The target is a VRR-NUC domain protein, and the design is a 93-residue minibinder.

Target sequence: MKHLESNIQRAFVRWFRLQYPEYALNLTSVPNGGLRSKTEAAIMKAEGMTAGAADLLLLVPRDGFGVLGLEFKTQVKGSRQTPAQKQWQKSFEQVGNKYVLVRTLNEAITAVQNYLDK

Starting binder sequence: RPSFRYENEKGNSLFIVVRRAPDSDEVIIAFFISSPYAGYVKMKTYRIPESEFSLETLLSKLRLVDPDVARESPELVERARRYVEEVKEELRQ

The predicted pose of the binder on its target:
Amino acid sequence: MKHLESNIQRAFVRWFRLQYPEYALNLTSVPNGGLRSKTEAAIMKAEGMTAGAADLLLLVPRDGFGVLGLEFKTQVKGSRQTPAQKQWQKSFEQVGNKYVLVRTLNEAITAVQNYLDK
Amino acid sequence: RPSFRYENEKGNSLFIVVRRAPDSDEVIIAFFISSPYAGYVKMKTYRIPESEFSLETLLSKLRLVDPDVARESPELVERARRYVEEVKEELRQ
Repeated sequence: MKHLESNIQRAFVRWFRLQYPEYALNLTSVPNGGLRSKTEAAIMKAEGMTAGAADLLLLVPRDGFGVLGLEFKTQVKGSRQTPAQKQWQKSFEQVGNKYVLVRTLNEAITAVQNYLDK
Repeated sequence: RPSFRYENEKGNSLFIVVRRAPDSDEVIIAFFISSPYAGYVKMKTYRIPESEFSLETLLSKLRLVDPDVARESPELVERARRYVEEVKEELRQ
């Protein structure tokens, strides 16, 4: 259970790279978490790390959207967006991107296929 | 581009991707099995000669990955048959 979110994301990435090899370099993770010293956190922020960013970005425009952002959660009780994630989502969508929160591998695959196959 | 997904009666989802391996006459067969309420995700990849790729080979590999998901139904077999035909057509190109 503690690793389910990561397992879903890793399976999705492997599936994506096999299903859409032409876009393999256009799907990238956004590392923006973990424990850091105060000094390390300040450096990462100065380098452009933004709290609440989606877990994955698909940098392929579709249907008037510039980027598809995927946020992975599970169906476990308490697996929810943080306030920073909600604020980031709002900002991301306001500038013409698409954000999808997914809780299963099926949802992640469906979201990407709907986005790319239009 | 062919894609395959199937949900069994227990709510487990199956995804299959088949593609030609880079610089090779082999195909990669990847299985992804997800049970969101049982809390697992399983994935397994096989690499076989393209000449051995068939519905029977696909189903036999699926049985090795997860016998419960592979429990045959006419729907699973028919969807798998259609998927194999689509993949073979793509591989000819």

All structures and outcomes here come from computational predictions, not from measurements.

## Variant 1: P2R/F32L

Binder P2, in a loop, hydrogen-bonds through its backbone to target Q19, while F32, on strand 3, lies against target A11, R14 and W15. The variant ranks worse than the start. R2 keeps the backbone bond, but L32 trades R14 for L105, and binder T45 loses its bond to R14. Leucine may cover this helical surface less well, though neither edit is tested alone.

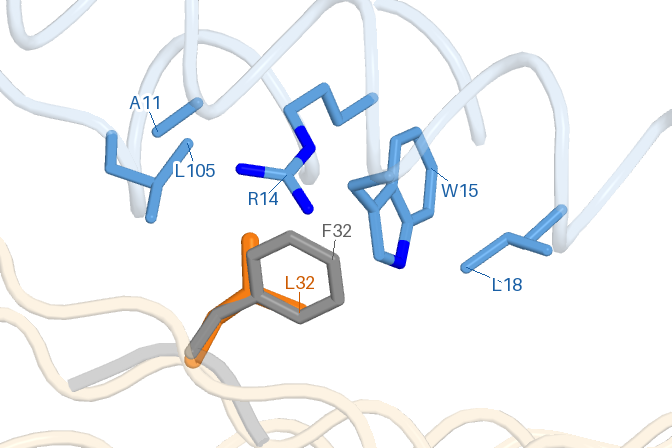
F32L near target A11, R14, W15, L18 and L105, with the old side chain gray, the new one orange and the target blue. Throughout, dashed lines are the polar contacts of just the one model drawn; the discussion ignores those that don't recur across predictions.

## Variant 2: V17I

On strand 2, binder V17 touches target L18 and Q19. Predicted affinity decreases with isoleucine. I17 reaches target W15, but binder R1 and P2 lose their hydrogen bonds to Q19, suggesting that the extra bulk displaces the binder's N-terminus.

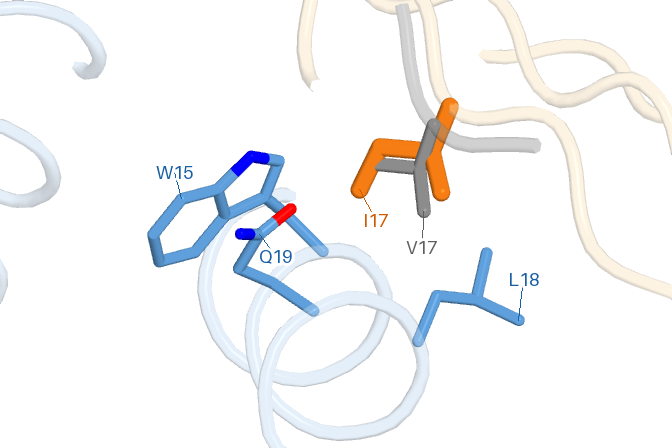
V17I beside target W15, L18 and Q19.

## Variant 3: R5T/Y37Q

Binder R5, on strand 1, hydrogen-bonds to target N106, T110 and Q113; loop residue Y37 has no lasting contact. The ranking is essentially unchanged, so the starting design stays. Neither new residue engages the target, and binder S13 loses its bond to N106. These polar contacts appear dispensable.

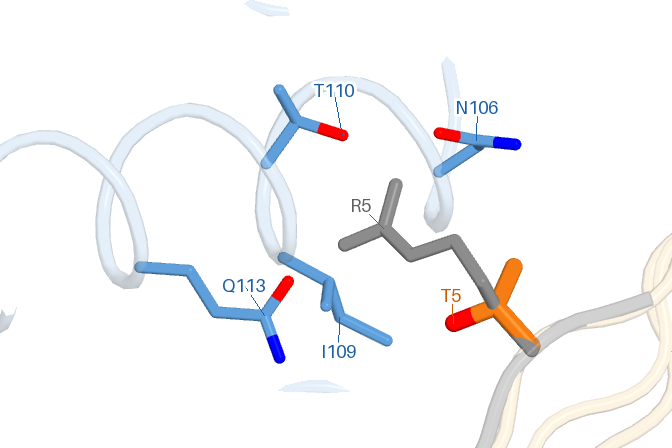
R5T with target N106, I109, T110 and Q113.

## Variant 4: F15Y

Binder F15, on strand 2, rests against target L105, N106 and I109. The tyrosine variant is a poorer predicted binder. Y15 hydrogen-bonds to N106 but leaves L105, and binder R5 and S13 lose hydrogen bonds. The hydroxyl may shift the ring on this largely nonpolar patch.

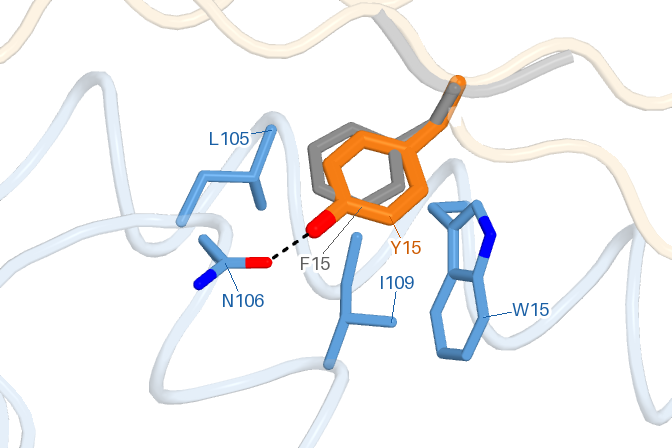
F15Y among target W15, L105, N106 and I109.

## Variant 5: S13V

Binder S13, also on strand 2, hydrogen-bonds to target N106. This variant ranks better and becomes the best design so far. V13 nestles against N106, while binder S34 gains a bond to the N106 backbone and P36 one to target Q75. Valine favors strands and may seat this region better, even though binder R5 lets go of T110 and Q113.

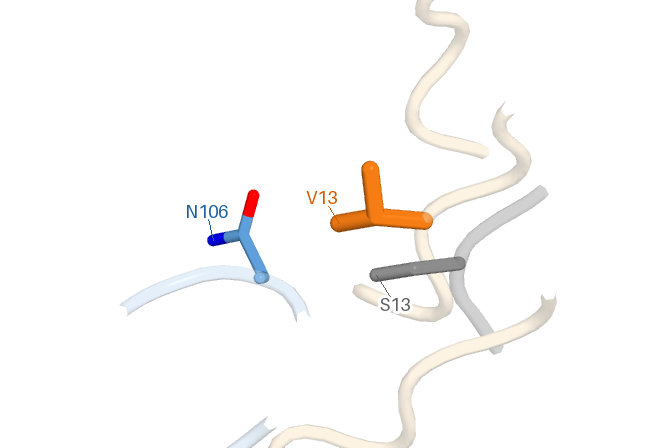
S13V next to target N106.

## Variant 6: S34D/M43E

Binder S34, on strand 3, hydrogen-bonds to the backbone of target L105 and N106. M43, on strand 4, touches target A11 and R14. Predicted affinity increases, and both edits are carried forward.

D34 keeps the backbone bonds, and its negative charge should suit the exposed amides at the start of a helix. E43 preserves methionine's contacts and adds a salt bridge to R14, while binder V41 gains a backbone bond to target N7. Either edit, or both, could explain the gain.

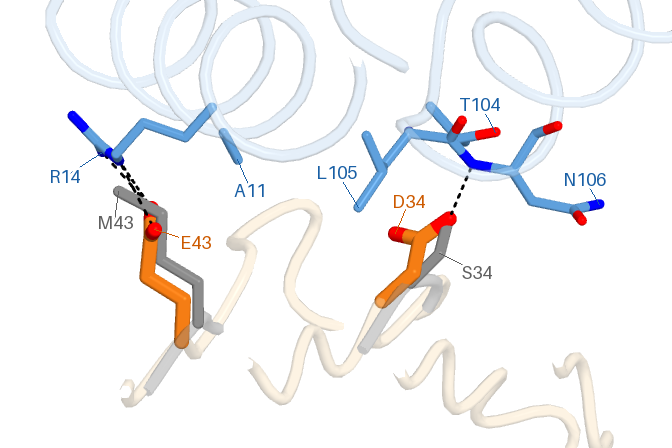
S34D/M43E with target A11, R14, T104, L105 and N106.

## Variant 7: F32Y/Y40E

Binder F32 now contacts target A11, R14, W15 and L105, while Y40, on strand 4, grazes L4 and N7. The variant ranks about level with the best design so far and is not kept. Y32 hydrogen-bonds to the W15 backbone but gives up A11 and R14, and E40 touches N7. Gains and losses may cancel.

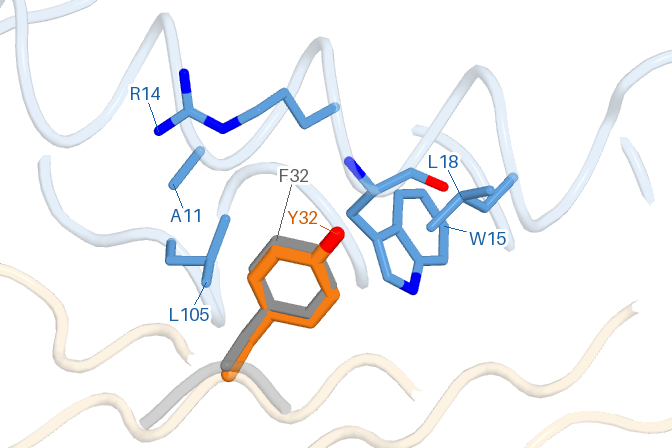
F32Y near target A11, R14, W15, L18 and L105.

## Variant 8: D23G

Binder D23 sits in a loop without persistent target contacts. Predicted affinity holds steady, and the edit is dropped. G23 makes no lasting contact either, as expected away from the interface.

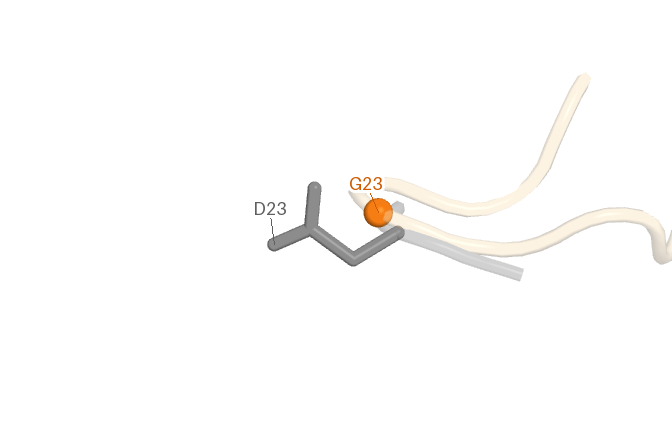
D23G, with no target residue close enough to draw.

## Variant 9: F32L/E43R

Binder F32 and E43 both touch target A11 and R14, with E43 supplying the salt bridge. The result is far inferior by the score. Both new residues miss R14, R43 puts a positive charge near target R10, and binder V41 loses its bond to N7. Charge repulsion is a likely contributor, though F32L may share the cost.

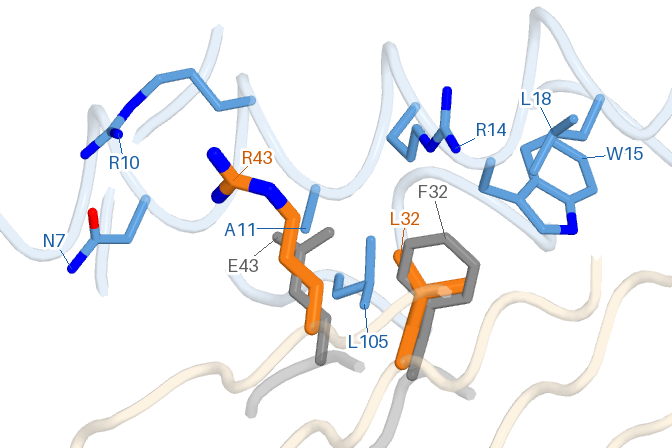
F32L/E43R with target N7, R10, A11, R14, W15, L18 and L105.

## Variant 10: R19W/D34L

Binder R19, on strand 2, leans on target L18 and P21, and D34 bonds to the backbone of L105 and N106. This pair ranks far worse. The complex cannot be modelled reliably, so new contacts are unknown. Leucine's side chain cannot form the hydrogen bonds that serine and aspartate can, but the bulky tryptophan could also be responsible.

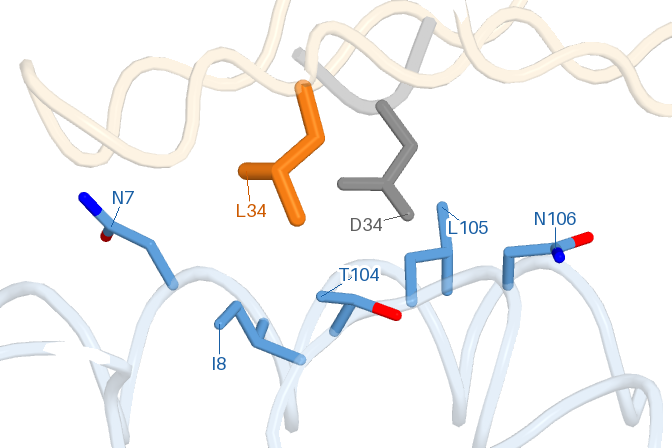
D34L with target N7, I8, T104, L105 and N106.

## Variant 11: S3R/A38T

Both edits fall in binder loops: S3 brushes target Q19 and Q113, and A38 has no stable contact. The variant is a better predicted binder and takes over as the best design so far. R3 lies along Q113 and forms a salt bridge with target D117. T38 only skims target L4, which binder Y40 now contacts more firmly. The new charge pair is a plausible cause, but it is not isolated.

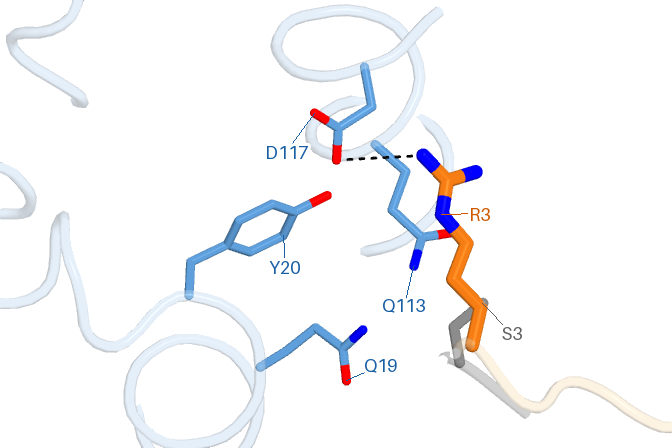
S3R with target Q19, Y20, Q113 and D117.

## Variant 12: A30E/E43W

Binder A30, on strand 3, lightly touches target L18, and E43 pairs with R14. Predicted affinity decreases sharply, and the binder's placement becomes uncertain. Glutamate may be unwelcome beside nonpolar L18, while tryptophan adds bulk and cannot form the salt bridge.

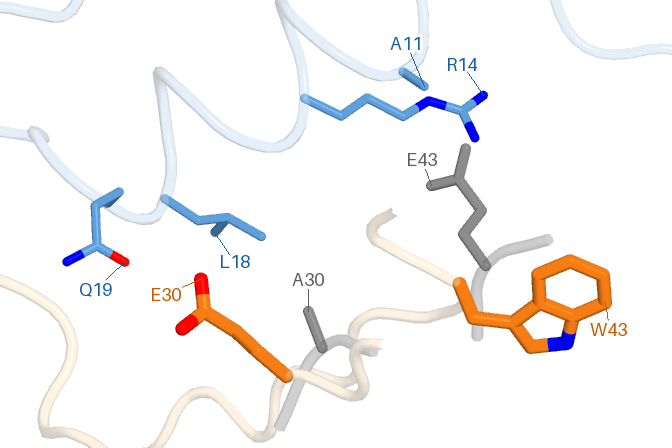
A30E/E43W with target A11, R14, L18 and Q19.

## Variant 13: R5Y/P36Q

Binder R5 hydrogen-bonds to target N106, and loop residue P36 just reaches Q75. The score shows no real difference, so neither edit is adopted. Y5 and Q36 make only glancing contact with those same residues, again suggesting that little depends on R5's hydrogen bonding.

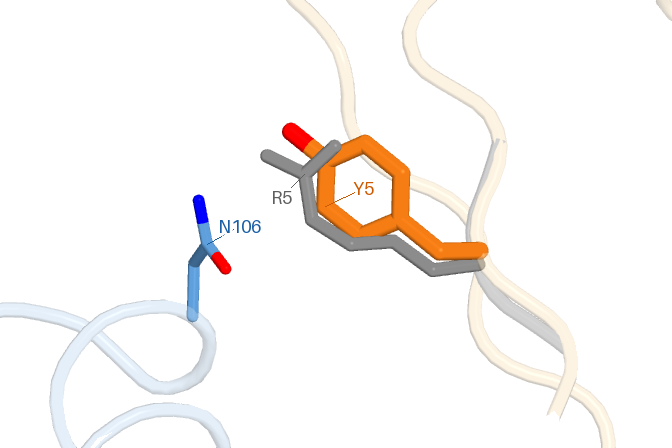
R5Y beside target N106.

## Variant 14: V17Q/E43D

Binder V17 now sits against target W15, L18 and Q19; E43 touches A11 and R14. Together the edits give a much poorer predicted binder. Q17 hydrogen-bonds to the W15 backbone and to Q19, but binder P2 loses its Q19 bond, as with V17I. D43 keeps the salt bridge without lying against A11 or R14. Position 17 may be too tight for glutamine, and aspartate too short at 43.

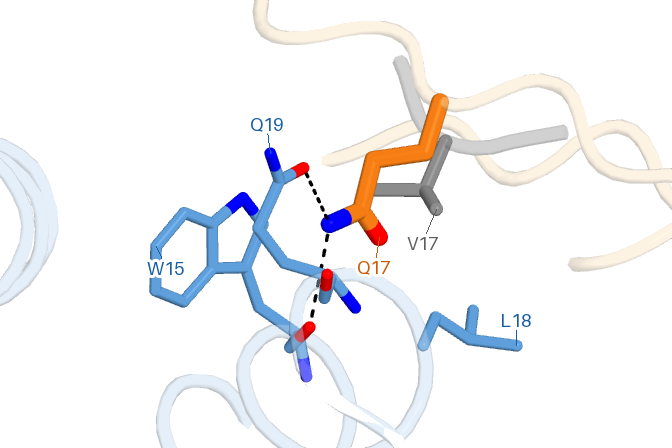
V17Q with target W15, L18 and Q19.

## Variant 15: R3H/F15I

Binder R3 pairs with target D117 and touches Q113, while F15 contacts N106 and I109. The variant is inferior by the score. H3 hydrogen-bonds to Q113 but lacks the salt bridge, and I15 swaps N106 for L105. Losing the charge or the aromatic ring could account for the decline.

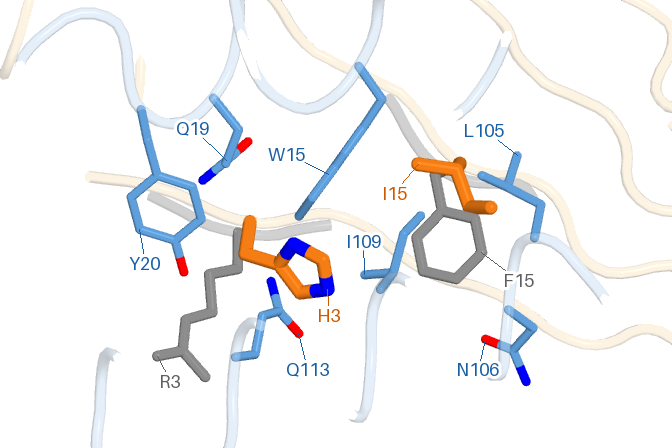
R3H/F15I with target W15, Q19, Y20, L105, N106, I109 and Q113.

## Variant 16: A30R/F32R

Binder A30 grazes target L18, and F32 covers A11, R14, W15 and L105. The variant ranks far worse, with no dependable model of the complex. Long, positive side chains probably fit badly on a mostly nonpolar surface next to target R14.

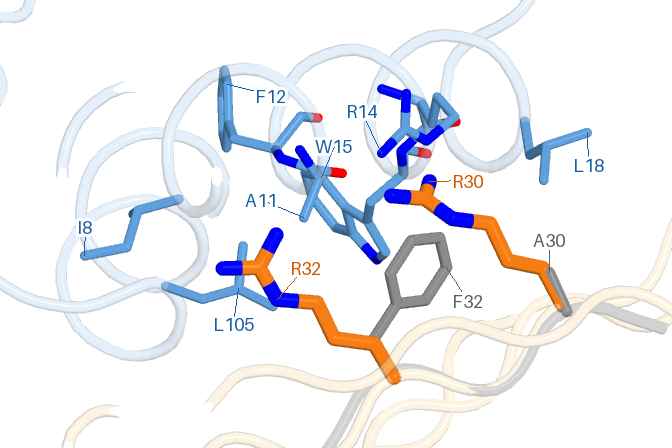
A30R/F32R laid onto the earlier design's pose, with target I8, A11, F12, R14, W15, L18 and L105.

## What the predictions favor

The best design overall is variant 11, which carries S3R, S13V, S34D, A38T and M43E. It ranks far better than the start, and its interface is confidently predicted.

Final binder sequence: RPRFRYENEKGNVLFIVVRRAPDSDEVIIAFFIDSPYTGYVKEKTYRIPESEFSLETLLSKLRLVDPDVARESPELVERARRYVEEVKEELRQ

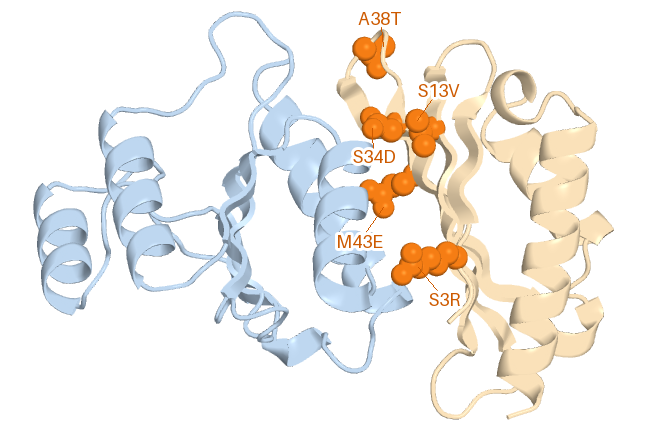
The final complex, with the target pale blue, the binder pale orange and side chains that differ from the start as orange spheres.

The predictions favor a nonpolar center on the binder's sheet: phenylalanine at 15 against target I109, a compact valine at 17 against W15 and L18, and an aromatic ring at 32 against W15 and L105. Valine is preferred to serine at 13, beside target N106.

Around this center, the favored design has aspartate at 34 bonding to the target's L105 and N106 backbone, glutamate at 43 reaching R14, and arginine at 3 pairing with D117. These arrive in paired edits, so their separate contributions remain uncertain. Binder positions 5, 23, 36 and 37 appear tolerant.

The results argue against larger side chains at binder position 17, charge at 30, positive charge at 32 or 43, and leucine at 34, although most of this evidence also comes from pairs. A new hydrogen bond is not enough in itself: those at 15 and 17 come with lower predicted affinity.